# Designing a minibinder for spore coat protein Z

The target is spore coat protein Z from Psychrobacillus insolitus, possibly a single domain of it.

Target sequence: MNAMKNSICEALHELKIFQDILTDYPNKYFGNLLSKIIDINTIPFSLITMSGGHMSQFDMEEDFETSYFRIESVDRTKGHVVISLLRPLDLEGNITNSRGHLFRLEKTDKIKTIDVSLISAVQPLTIELLKRNIIIEPKW

Starting binder: DKLTLEEAKEAAKELAERYSEKNGSEIISFEYLESKKGILPVFIFFKDKNGEIDYLIAAYPLQ

In silico complex, binder last:
């Protein structure tokens, strides 16, 4: 694995560690209460291609495209990152690939493996995008 | 594949320009963090089309 590929793998590994802290941080007074209060075990992120654009992945089963991911694992030896797809939704609950219309992200069980050599940068996003869907009520 | 500090800074600038062009974002600043294990983390900050702050994290192998 070349030095450039190794560098991105380390950044993704650090992101995975940080994500795990959010879900599994014990402390003297609260245990894991903080993770229950925020109900978040995901740091959403995008990946930047070598051309400077956002990397997209397509899910054939649900027929949607997304540039928003959750990190699942990093294989530092092979230089692969395993991600899950996040469904990007606008205010009306429709799929949107416009960053200006993005209201919330929804977790899915759709998994992809990406060769780290295709990645020039990592773009972590706000966890608020996942919190906007904590209580789902029909608006009508 | 390892870069001098100057080469890494130039790579980060080129990435920021590509991202800015593709996304219509304005480049604000670069933060070069302390290198660890021969890796330089670089935060690149942008103002997006809505005026909100956005950023990227790049990582470069140093000599």
């Amino acid at each position: 694995m070349n030095a450039m590929k190794n560098s991105i793998c380390e950044a993704l590994h650090e992101l995975k560690i940080f994500q795990d802290i959010l879900t599994d941080y014990p402390n003297k007074y609260f245990g894991n209460l903080l993770s229950k209060i925020i109900d978040i075990n995901t740091i959403p992120f995008s990946l930047i291609t070598m051309s400077g654009g956002h990397m997209s992945q397509f899910d054939m089963e649900e027929d949607f495209e997304t540039s928003y991911f959750r990190i699942e694992s990093v294989d530092r030896t092979k230089g692969h990152v395993v991600i899950s797809l996040l469904r990007p939704l606008d205010l009306e609950g429709n799929i949107t690939n416009s960053r200006g219309h993005l209201f919330r992200l929804e977790k899915t069980d759709k998994i992809k493996t990406i060769d780290v050599s295709l990645i020039s940068a990592v773009q972590p996003l706000t966890i608020e995008l996942l919190k906007r869907n904590i209580i789902i009520e029909p608006k009508w | 594949d390892k870069l001098t500090l100057e080469e890494a800074k130039e790579a980060a600038k080129e990435l920021a320009e590509r991202y800015s062009e593709k996304n219509g974002s304005e480049i604000i600043s670069f933060e070069y963090l302390e290198s660890k294990k021969g890796i330089l983390p670089v935060f690149i900050f942008f103002k997006d089309k809505n005026g909100e702050i956005d950023y990227l994290i790049a990582a470069y192998p140093l000599q």

Every structure and every verdict on binding here is a computed prediction, with no experiment behind it.

## The binder's N-terminus and sheet

We begin with two binder swaps together, D1S/P41K, and this candidate comes out far ahead in the prediction. In the N-terminal loop, D1 rests against target N2 and A3, while serine makes no lasting contact. On the second strand, P41 has no regular partner, but lysine forms a salt bridge with target E14. Binder K37 also picks up a salt bridge, with target E10.

Pairing positive charges with these helical glutamates is a plausible source of the gain, though we cannot divide the credit between the swaps. Both go forward in our reference, the best design so far.

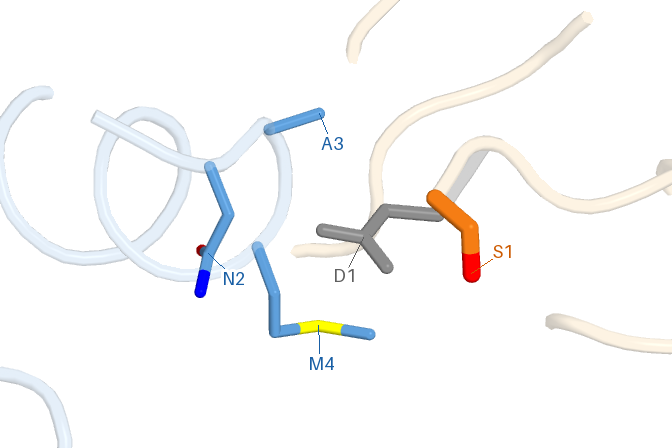
D1S beside target N2, A3 and M4, with the old side chain in gray, the new one in orange and target residues in blue. The close-ups each come from a single predicted structure, whose polar contacts are dashed; the description keeps to bonds found in a majority of the models.

Next is Y55M, on the binder's third strand, and the prediction is essentially level with the reference. Methionine lies against target P124 just as tyrosine does, so an aromatic ring seems unnecessary. We keep the tyrosine.

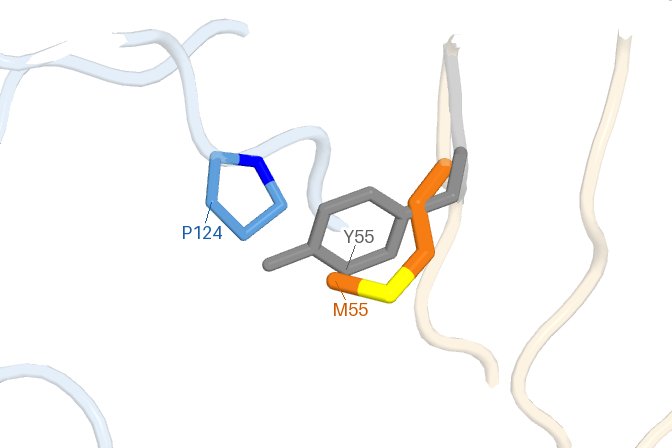
Y55M with target P124.

One position along, L56R is computed to be strongly unfavorable. Leucine nestles against target I48, A121 and Q123, whereas the arginine candidate cannot be placed on the target with confidence. We have no new contacts to read, but a long, charged side chain is probably a poor match for this largely nonpolar patch.

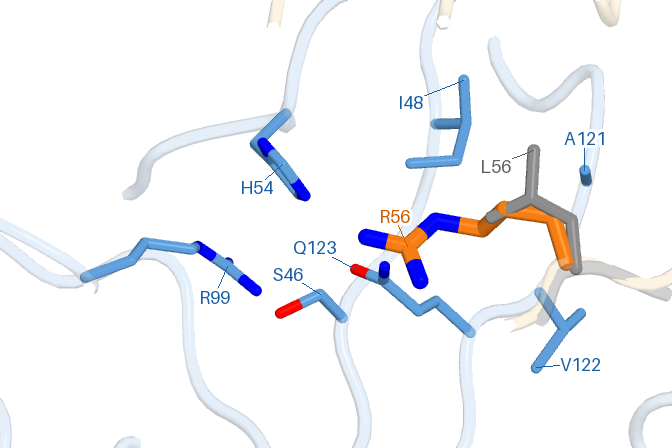
L56R laid onto the earlier design's pose, with target residues including I48, A121 and Q123.

Back on the second strand, K41Y comes out behind in the prediction. Tyrosine reaches target A11 but gives up the salt bridge to target E14. That trade suggests the charge pair is worth more than the added packing, and lysine stays.

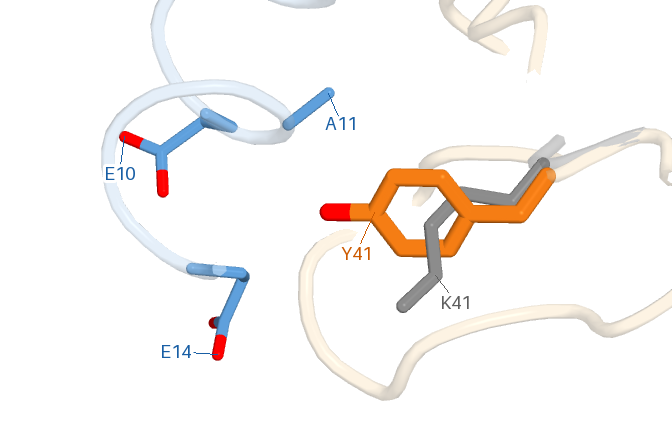
K41Y with target E10, A11 and E14.

## The binder's helix

K22A leaves the prediction about where it was. From the binder's helix, lysine leans on S51 and G52 in a target loop, while alanine only grazes target G52 and G53. The lysine's packing appears to contribute little, and the reference is unchanged.

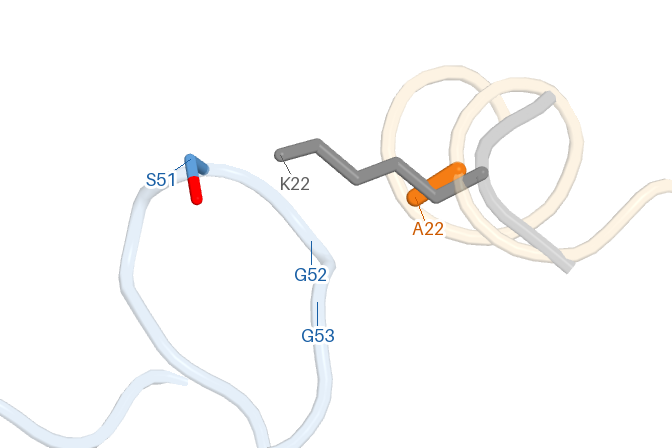
K22A with target S51, G52 and G53.

## Along the third strand

Near the binder's C-terminus, P61Y is computed to be unfavorable. Proline sits against target A3 and M4; tyrosine shifts to target M4, N6 and S7. Binder A59 gains a backbone hydrogen bond with target S7, but binder K37 loses its salt bridge to target E10, and binder Y60 loses touch with target M4. The larger ring may disturb how the binder sits along this helix. We keep proline.

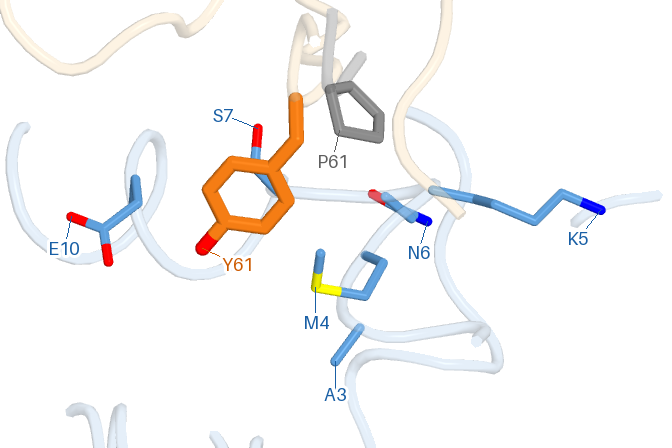
P61Y with target residues including A3, M4, N6 and S7.

Now take K41R/A59L, which falls far behind in the prediction. Arginine still pairs with target E14, and leucine, like alanine, contacts target S7. Elsewhere, the backbone of binder Y55 gains a hydrogen bond to target Q123, while binder I39 comes away from target E10. These modest shifts hardly explain so large a drop. Crowding at position 59 is possible, but this candidate cannot separate the two swaps, and we take neither.

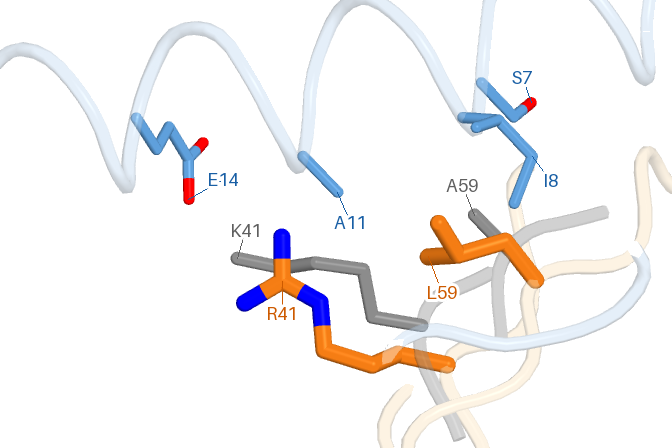
K41R/A59L with target S7, I8, A11 and E14.

With Y55R, the computed outcome scarcely moves. Arginine replaces the tyrosine's packing on target P124 with only glancing contact along target V122, Q123 and P124. Since even that is tolerated, this side chain probably carries little of the interface. Tyrosine remains.

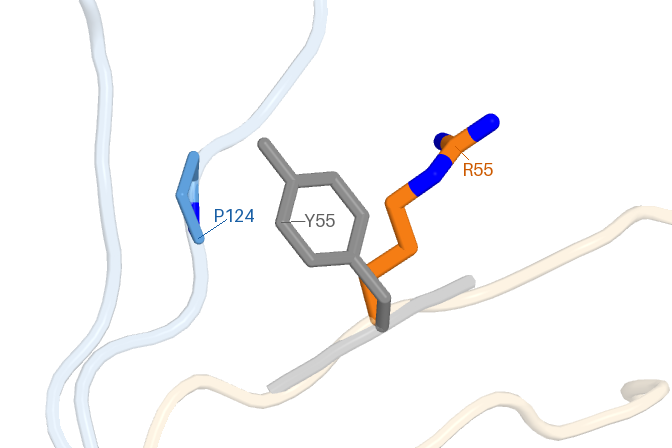
Y55R with target P124.

## The N-terminal loop

The binder swap K2Y comes out ahead in the prediction. Lysine hardly reaches target A3, while tyrosine packs against it. A broad ring can cover a small methyl side chain, which may explain the gain. Y2 joins the reference.

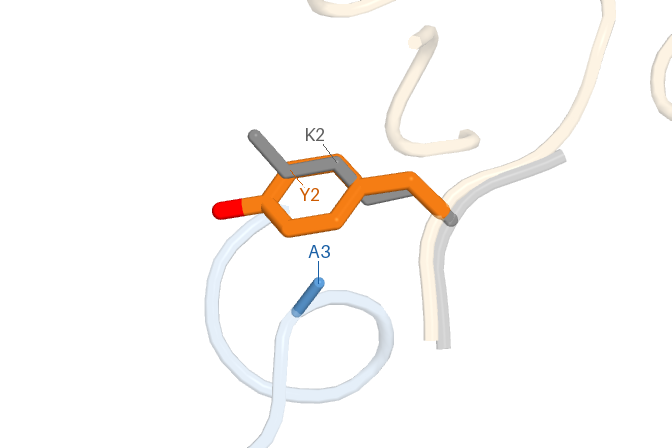
K2Y with target A3.

## Facing the target's strand

Returning to the binder's third strand, Y55P is computed to be unfavorable. The packing on target P124 gives way to faint contact with target V122, Q123 and P124. Arginine makes the same trade at no evident cost, so the likelier culprit is the backbone. Proline restricts its shape and removes an amide hydrogen, close to where binder I57 hydrogen-bonds to the backbone of target V122. We leave this swap out.

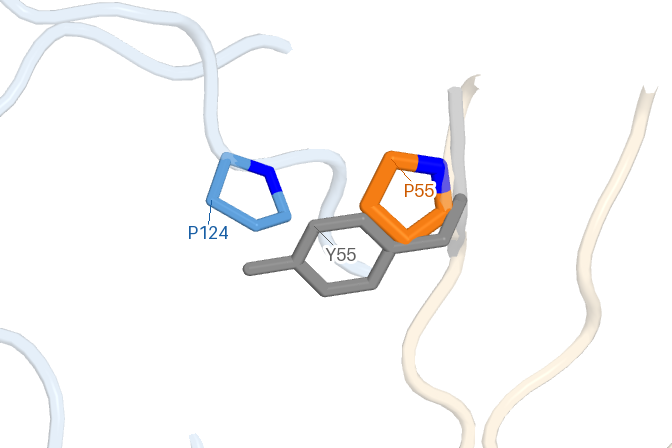
Y55P with target P124.

Next door, D54E makes no real difference to the prediction. In the reference, aspartate only brushes target Q123, and the longer glutamate does the same. Binder K22 adds contact with target G53, to no apparent benefit, so aspartate stays.

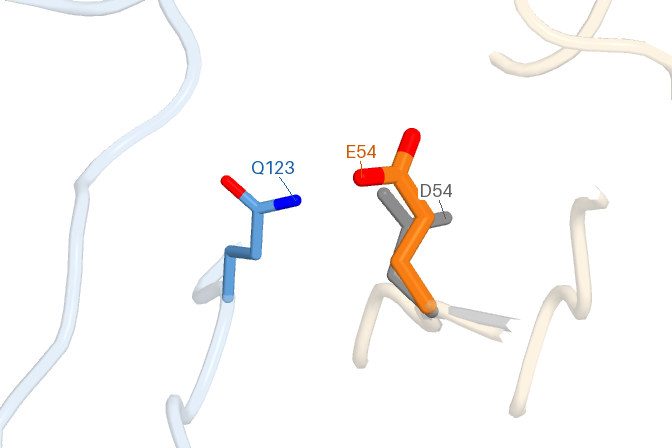
D54E with target Q123.

## Facing the target's helix

For A59I, the prediction puts the candidate far behind. Binder A59 tucks against target S7, but with isoleucine no reliable bound arrangement emerges. Isoleucine branches right next to the backbone, and we can infer that this spot has little room for such bulk. That would also fit the earlier candidate containing A59L, though it does not settle that case.

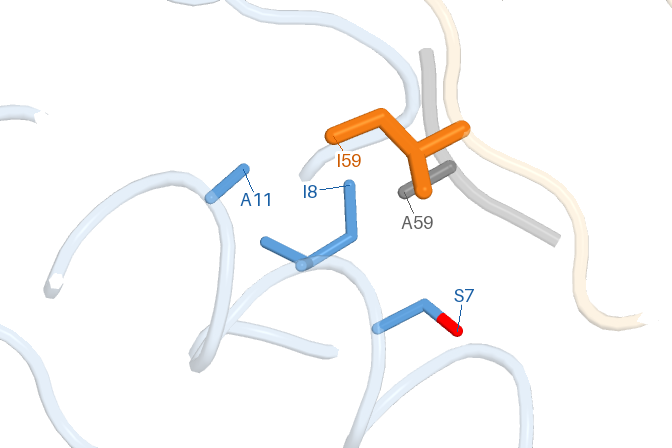
A59I with target S7, I8 and A11.

In a binder loop, K37M is computed to be unfavorable. Lysine forms a salt bridge with target E10, although it also sits near the like charge of target R76. Methionine removes both interactions and finds no stable partner. The attraction seems to outweigh the repulsion, so we retain lysine.

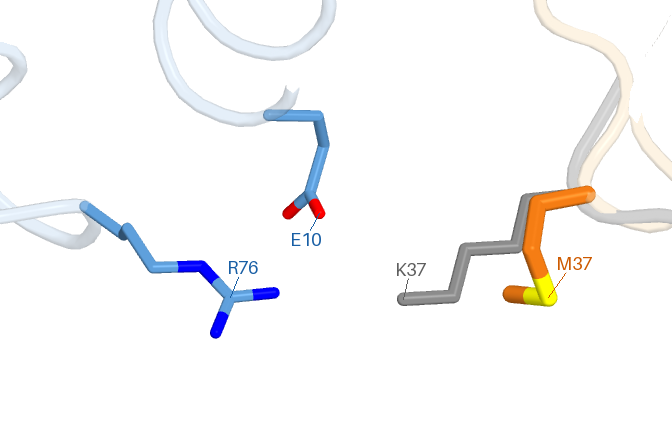
K37M with target E10 and R76.

Then comes A59P, which the prediction places ahead of the reference. Where alanine contacts target S7, proline reaches target S7, I8 and A11. Its compact ring folds back onto the backbone, so it may fill a shallow space that isoleucine cannot fit, and it may stiffen the strand too. P59 is carried forward.

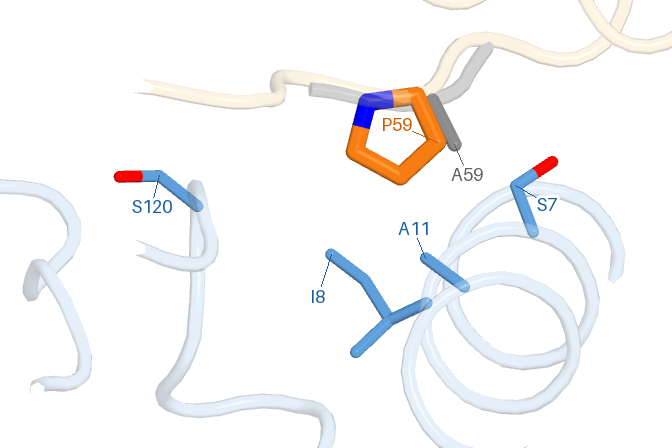
A59P with target S7, I8, A11 and S120.

## The nonpolar patch

L56A/A58W, both on the binder's third strand, comes out behind in the prediction. Shrinking leucine to alanine surrenders target I48 and A121, leaving target Q123. At position 58, alanine just skims target S120 and A121, whereas tryptophan presses against both and against target I48.

The contacts of the binder's helix change too. Its L15 moves from target S120 to M50, its Y19 gains target G52, its K22 leaves target S51, and its N23 loses a hydrogen bond to target H54. Moving bulk along the strand may unsettle the helix, but neither swap is tested alone. We adopt neither.

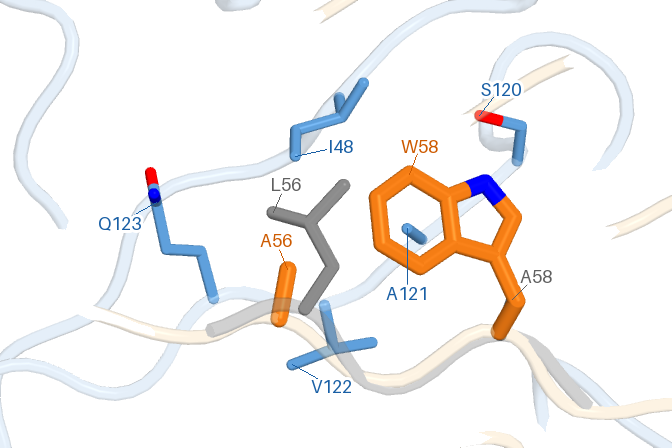
L56A/A58W with target I48, S120, A121, V122 and Q123.

## A binder loop and the helix

K49P is computed to be roughly neutral. Neither lysine nor proline keeps any contact with the target from this binder loop, which fits the lack of effect. The reference stands.

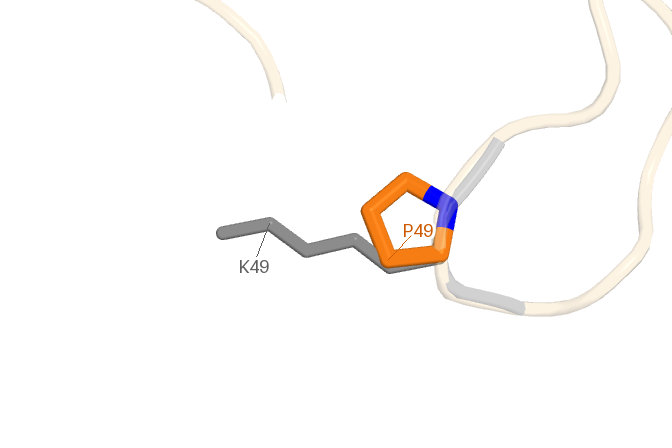
K49P, with no target residue close enough to be drawn.

We revisit K22A, now with Y2 and P59 in the binder, and again the prediction is about even. Packing on target S51 and G52 dwindles to a light touch on target G52 and G53. The lysine looks dispensable in both backgrounds, but we leave it in place.

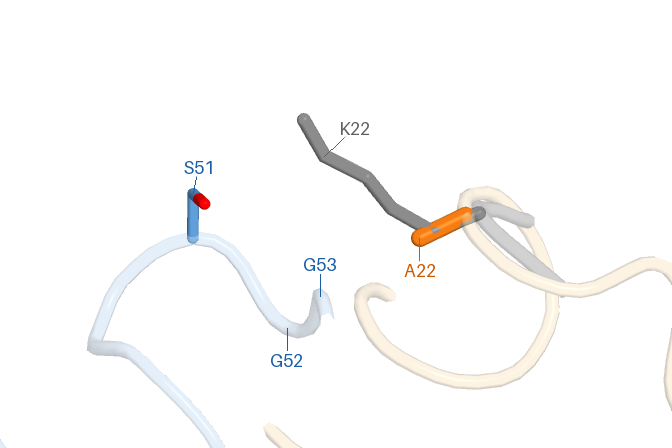
K22A with target S51, G52 and G53.

## What this target wants

The best design overall carries D1S/K2Y/P41K/A59P. It comes out far ahead of the starting binder in the prediction, with a confidently modelled interface.

Final binder: SYLTLEEAKEAAKELAERYSEKNGSEIISFEYLESKKGILKVFIFFKDKNGEIDYLIAPYPLQ

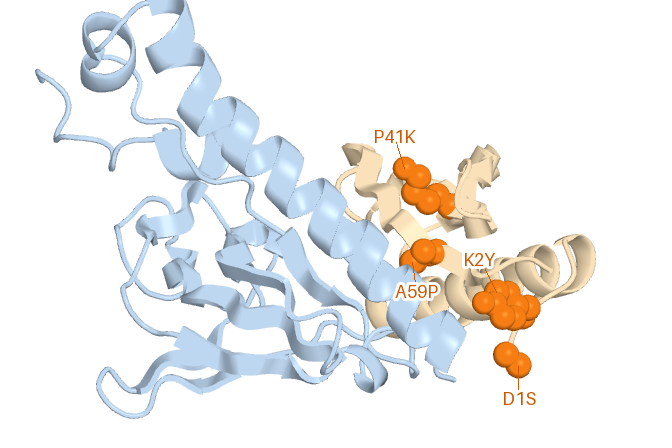
The whole final complex, with the target in pale blue, the binder in pale orange and side chains that differ from the start as orange spheres.

Along the target's helix, the predictions favor positive charge and compact packing. They prefer lysines at binder positions 37 and 41, paired with target E10 and E14, over the uncharged replacements tried. They favor proline at binder position 59, against target S7, I8 and A11, and proline over tyrosine at 61, against target A3 and M4. Tyrosine suits binder position 2, where it covers target A3.

Along the target's strand, they favor keeping a nonpolar side chain, leucine, at binder position 56, against target I48, A121 and Q123. Beside it, binder I57 pairs with the backbone of target V122. From the binder's helix, R18 hydrogen-bonds to the backbone of target M50, Y19 to target Q123, and N23 to target H54 and the backbone of G52. These last four binder residues are never swapped, so their importance is inferred from the model alone.

Binder positions 22, 49 and 54 tolerate the swaps tried, and 55 accepts methionine or arginine. The predictions argue against proline at 55, arginine at 56 and branched bulk at 59, and against the pairs K41R/A59L and L56A/A58W.